The starting design is a 90-residue minibinder with both strands and helices, and the prediction cannot say with confidence where it sits on its target, a GIY-YIG nuclease family protein from Chitinophagaceae.

Target sequence, possibly a single domain: MPHYVYILQSLSTGRYYAGETADVSVRLSKHNSRSTTSTRYGVPWRVIHVILCETKKIALQLEKQIKKRGISRWLFDQGVAS

Starting design: QPIMFSFTINPDGTISLPIYEGNKQIMVIDFNADEFKEELGPEAYEKFMKILEEAMEVLLEHGISEEKAKRMIKAMADIFVELYKELKNQ

Co-folded model of the target and the binder:
Amino acid sequence: MPHYVYILQSLSTGRYYAGETADVSVRLSKHNSRSTTSTRYGVPWRVIHVILCETKKIALQLEKQIKKRGISRWLFDQGVAS
Amino acid sequence: QPIMFSFTINPDGTISLPIYEGNKQIMVIDFNADEFKEELGPEAYEKFMKILEEAMEVLLEHGISEEKAKRMIKAMADIFVELYKELKNQ
């Protein structure tokens, strides 16, 4: 069953958020409904990057790598955003 | 080396679909989201699947089984259609 790592950017603050999920659209709706404490004050959020991972284990490992590196720095390393 | 298939929604509204083998980008498909401006649901899905047909050959050449490549392509198409619906419903 596929699992995803996603990166959001706040349209109001420019801040990034990274997470993992089995269903990106459901997760984005939750962030933008202000029901998730960690992203409540950055609404609205836009998905800027999605990575398809074969398993939840791979997605969790990648999420940890992104957060350890720093989301913006990790994106720069990948050539996705500046 | 793991194969990773991802997509990026660029600030200008274009969409990039890079495929990586490890840290090396082995392919990228670029298109403008405006190509889907009038399509919804099954039409958007079918159009996106045609764009991804190029990716099938690359995935096979890099050792992904046909069955796995189809699952990867379907998963990416499903995400794109769902995210596109969310944008259109605002």

Every structure and every effect on binding here comes from computation, not experiment. Residues belong to the binder unless marked as the target's.

## Round 1: Y20→N

Y20 lies in the third strand, with no partner we can assign. In terms of predicted binding, Y20→N is neither a gain nor a loss. The binder remains unplaced, so there are no contacts to interpret, and the starting design stays as the current lead.

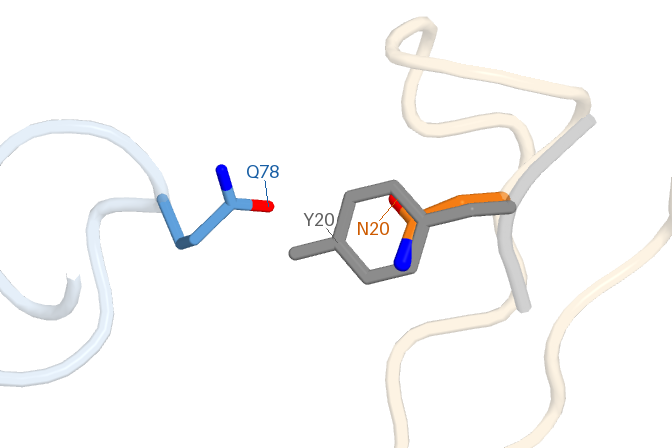
Y20→N with target Q78, showing the old side chain in gray, the new one in orange and the target's residue in blue. Each close-up shows one of several predicted models, with close polar atoms joined by dashes; the discussion ignores those that don't recur across predictions.

## Round 2: F5→I and I79→E

F5 in the first strand and I79 in the second helix likewise have no assignable contacts. With F5→I and I79→E, the modelled association seems to improve, and both are carried forward.

The binder now settles on a site. I5 lies against target L52, and their backbones hydrogen bond, as paired strands do. E79 rests on target Y4 and V24 and hydrogen bonds to the backbone of target V24 and S25. Its carboxylate plausibly caps the start of that helix, which may offset the like charge of nearby target D23. Neither substitution can take the credit alone.

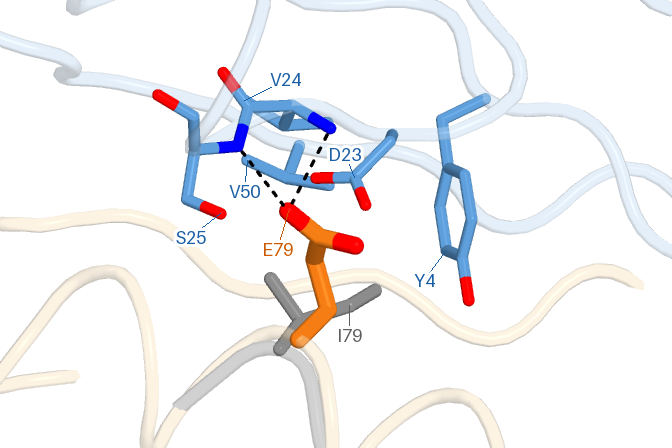
I79→E with target Y4, D23, V24, S25 and V50.

## Round 3: I64→V and F80→Q

Neither I64, in a loop, nor F80, in the second helix, consistently touches the target. My prediction is that I64→V with F80→Q weakens binding, so the current lead stands. The placement becomes uncertain. Perhaps losing hydrophobic bulk unsettles the binder's own fold, but the interface offers no explanation.

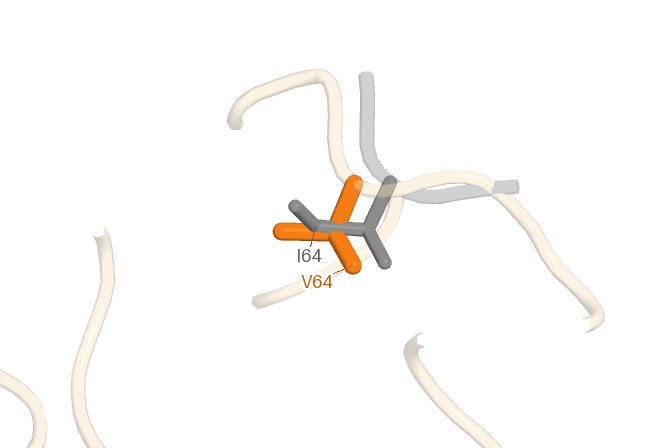
I64→V, with no target residue close enough to draw.

## Round 4: S6→T

S6, in the loop after the first strand, lies against target I51. Computed binding with S6→T is likely far worse than that of the current lead, and serine stays. The binder no longer docks reliably, possibly because the extra methyl group fits poorly beside the backbone pairing in this arrangement.

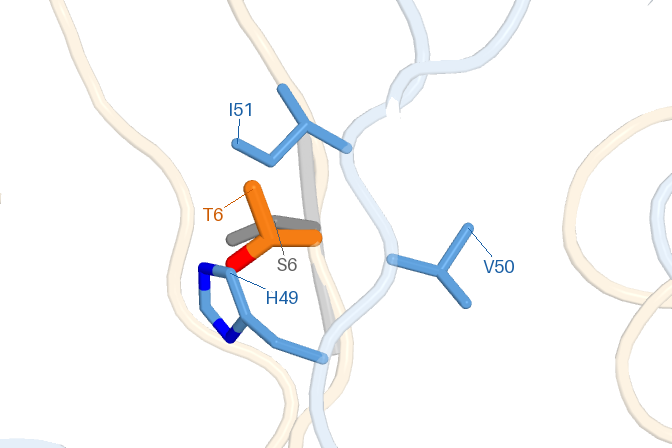
S6→T with target H49, V50 and I51.

## Round 5: Q25→E and I64→V

Q25 in the fourth strand, like I64, has no regular target partner. The complex bearing Q25→E and I64→V is predicted to be far looser than with the current lead, and neither is kept. No dependable arrangement emerges, and the contacts do not say why. I64→V also appeared in round 3, but has not been isolated.

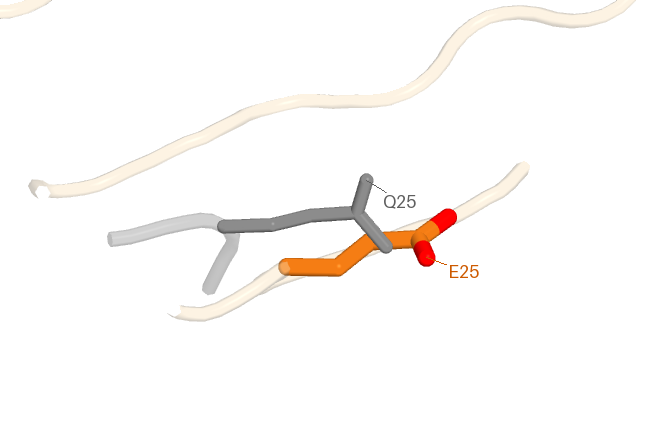
Q25→E, with no target residue within drawing range.

## Round 6: E35→K

E35 is a loop residue without a lasting target contact. If E35→K were made, binding would be expected to suffer, so glutamate stays. The docking turns uncertain. Reversing a charge might disturb the binder internally, though no interface contact accounts for the result.

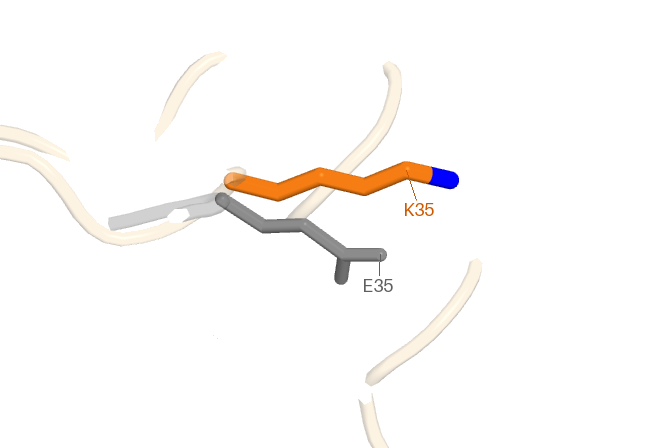
E35→K, with no target residue near enough to show.

## Round 7: E82→F

E82, on the second helix, only grazes target S25. For predicted binding, E82→F is a step backward, and the current lead is unchanged. The variant has no settled position, and losing so marginal a contact hardly explains that.

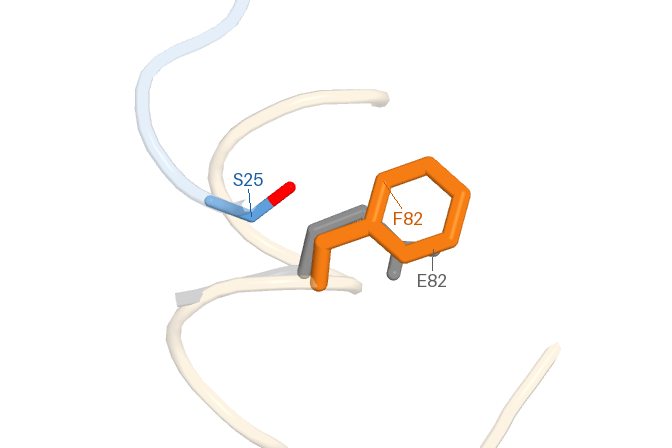
E82→F with target S25.

## Round 8: K68→S and E82→F

K68, on the second helix, forms a salt bridge with target E54, while E82 brushes target S25. With K68→S and E82→F, the modelled association seems to improve greatly, and this becomes the current lead.

The binder shifts. S68 hydrogen bonds to target E54, and F82 covers target V24, S25 and L28, a largely hydrophobic helical patch that suits an aromatic ring. P2 now reaches target I58, M4 target C53, and R71 target P2. Meanwhile S6 leaves target I51, and F7 loses its contacts with target H49 and V50.

Since E82→F alone was unfavorable, K68→S makes the difference between these two rounds. The shorter side chain may allow a position in which the ring can pack, although K68→S has not been tried by itself.

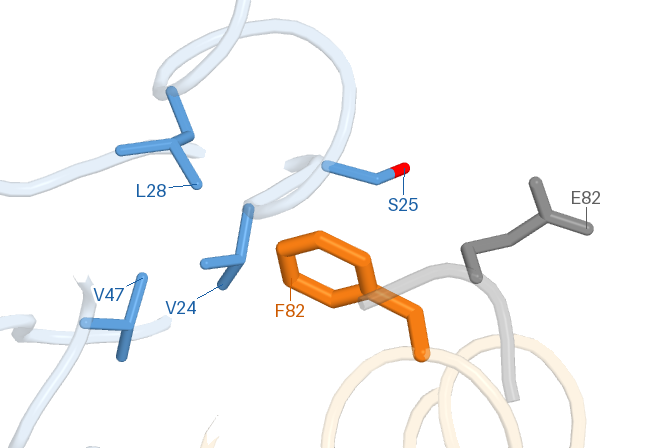
E82→F with target V24, S25, L28 and V47.

## Round 9: R71→W and L83→V

On the second helix, R71 contacts target P2 and L83 contacts target V50. I expect R71→W with L83→V to weaken binding severely, and both are dropped. The binder loses its defined position. Tryptophan may crowd the target's N terminus, or valine, shorter and less suited to a helix, may fail to reach target V50.

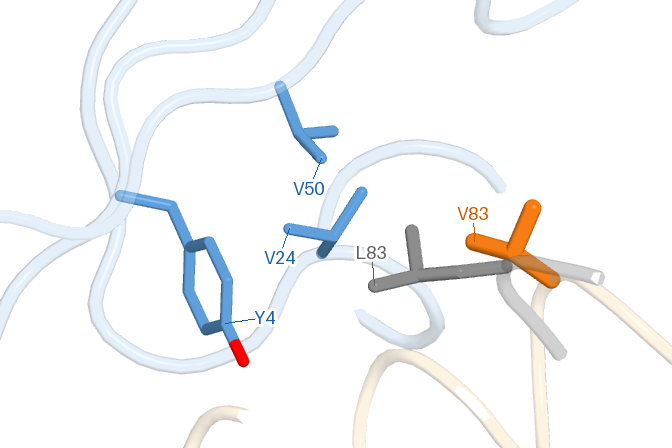
L83→V laid onto the earlier design's pose, with target Y4, V24 and V50.

## Round 10: M72→I and F82→Y

M72, also on the second helix, lies among target P2, L52 and E54, and F82 covers target V24, S25 and L28. Computed binding with M72→I and F82→Y is likely far worse, so the current lead stands. The complex is now poorly defined. Branched isoleucine may not fit where flexible methionine does, or tyrosine's hydroxyl may be costly to bury.

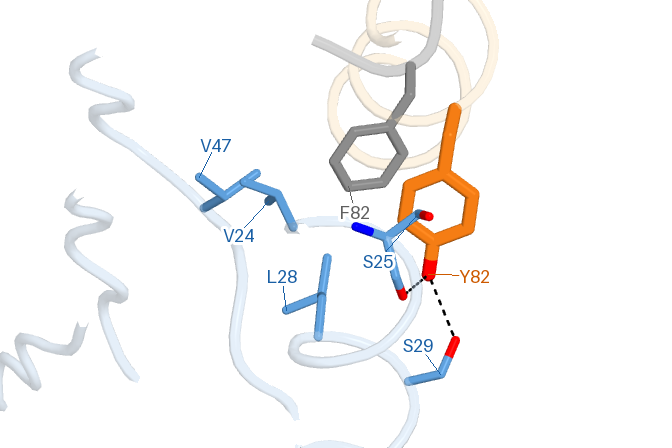
F82→Y with target V24, S25, L28, S29 and V47.

## Round 11: M4→K and I5→V

In the first strand, M4 touches target I51 and C53, and I5 pairs with the backbone of target L52. The modelled complex bearing M4→K and I5→V is likely looser than with the current lead, and neither is retained.

Those contacts all survive, and K4 also reaches target L62. The cost may come from placing a charge among hydrophobic side chains, or from valine's smaller bulk.

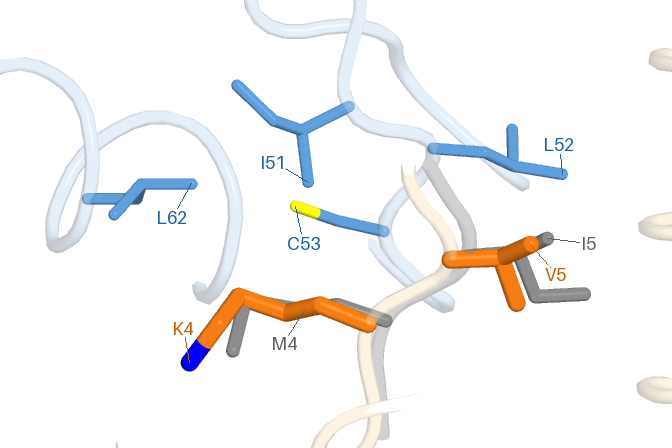
M4→K and I5→V with target I51, L52, C53 and L62.

## Round 12: Y20→T and I64→N

In the current lead, Y20 skims target Q78 and I64 rests against target E54. If Y20→T and I64→N were made, predicted binding would be badly compromised, so both are set aside. No reliable placement remains. Each trades a largely hydrophobic side chain for a polar one, which could cost packing at the interface or within the binder.

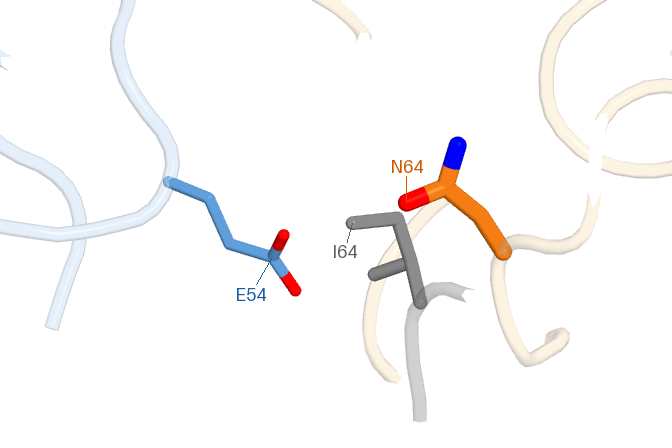
I64→N with target E54.

## Round 13: E86→H

E86, late in the second helix, touches target L28 and V47 and hydrogen bonds to the latter's backbone. In terms of predicted binding, E86→H is about level with the current lead, and glutamate stays.

Histidine keeps the hydrogen bond and the packing at target V47, while exchanging target L28 for target R46. The backbone interaction may therefore matter more than the charge.

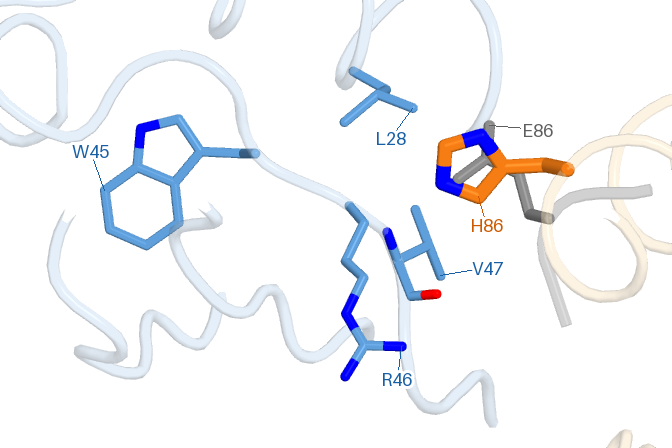
E86→H with target L28, W45, R46 and V47.

## Round 14: P2→T and L87→Y

P2, in the N-terminal loop, meets target I58, and L87, on the second helix, meets target I48. With P2→T and L87→Y, the modelled association seems to deteriorate sharply, and the current lead stands. The docking is no longer trustworthy. Both original contacts are aliphatic, and either polar threonine or bulky tyrosine could spoil the fit.

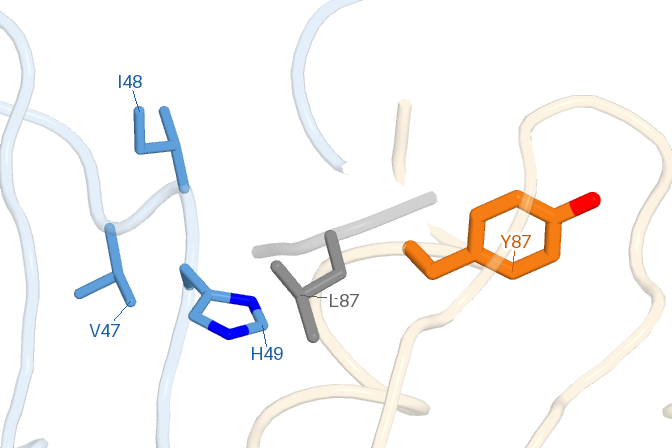
L87→Y laid onto the earlier design's pose, with target V47, I48 and H49.

## Round 15: S6→T

S6 now hydrogen bonds to the backbone of target V50. My prediction is that S6→T strengthens binding, and it joins the current lead.

T6 lies against target H49 and I51, while the serine's hydrogen bond disappears and M72 lets go of target P2. This same substitution was strongly unfavorable in round 4, so the shift in round 8 probably gave the methyl group somewhere useful to sit.

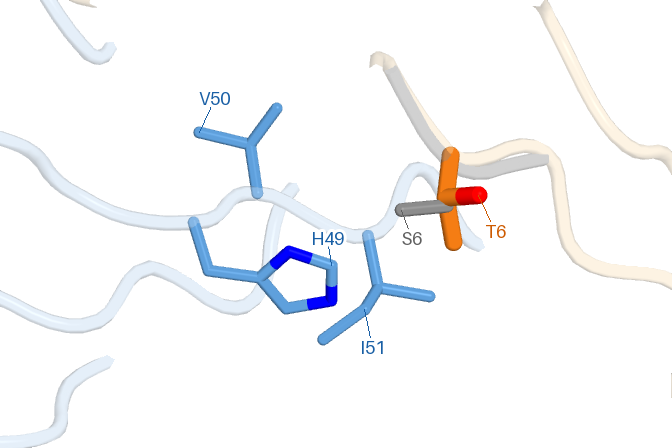
S6→T beside target H49, V50 and I51.

## Round 16: S68→N and E79→A

S68 hydrogen bonds to target E54. E79 contacts target Y4, D23 and V24 and hydrogen bonds to target V24 and S25. Computed binding with S68→N and E79→A is likely far worse than that of the current lead, and neither is kept.

The binder's position becomes uncertain. Alanine cannot supply the proposed helix cap, and asparagine may be too large at 68, but the two effects cannot be separated.

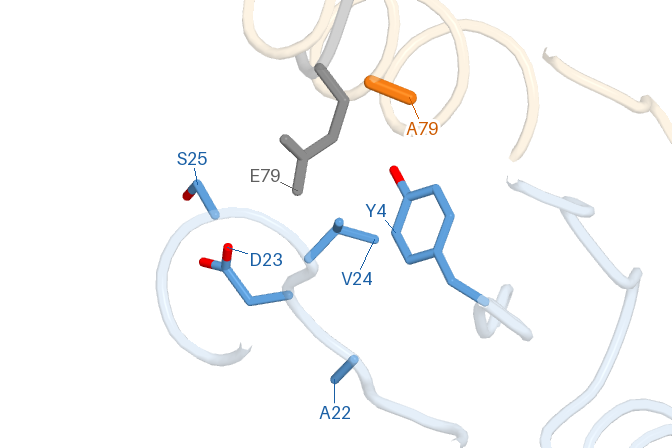
E79→A with target Y4, A22, D23, V24 and S25.

## What the target favors

The best design comes from round 15 and carries F5→I, S6→T, K68→S, I79→E and E82→F. It is predicted to bind far better than the start, with moderate confidence in the interface.

Final design: QPIMITFTINPDGTISLPIYEGNKQIMVIDFNADEFKEELGPEAYEKFMKILEEAMEVLLEHGISEESAKRMIKAMADEFVFLYKELKNQ

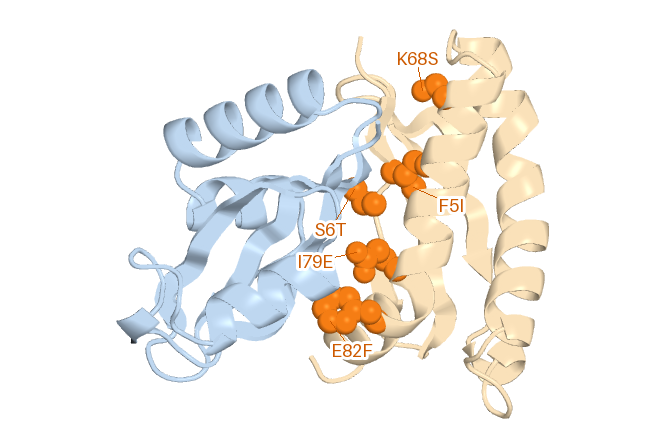
The final complex, with the target pale blue, the binder pale orange and side chains that differ from the start as orange spheres.

The predictions favor a strand that pairs with the backbone of target L52 through position 5, with hydrophobic support from P2, M4 and I5 against target I58, I51 and L52. Threonine is preferred at 6, but only once S68 and F82 are present.

Alongside it, they favor a helix with a small hydrogen-bonding residue at 68 for target E54, glutamate at 79 for the backbone of target V24 and S25, and phenylalanine at 82, together with S68, for target V24 and L28. The helix also lays nonpolar side chains across the target's strands: M72, A75 and M76 on target L52, L83 on target V50, and L87 on target I48. At 86, either glutamate or histidine can hydrogen bond to the backbone of target V47.

The predictions argue against lysine at 4, larger aromatics at 71, 82 or 87, branching at 72, and shorter side chains at 64, 79 or 83, although each warning comes from paired substitutions. Positions away from the interface also deserve care, since E35→K alone lowers predicted binding.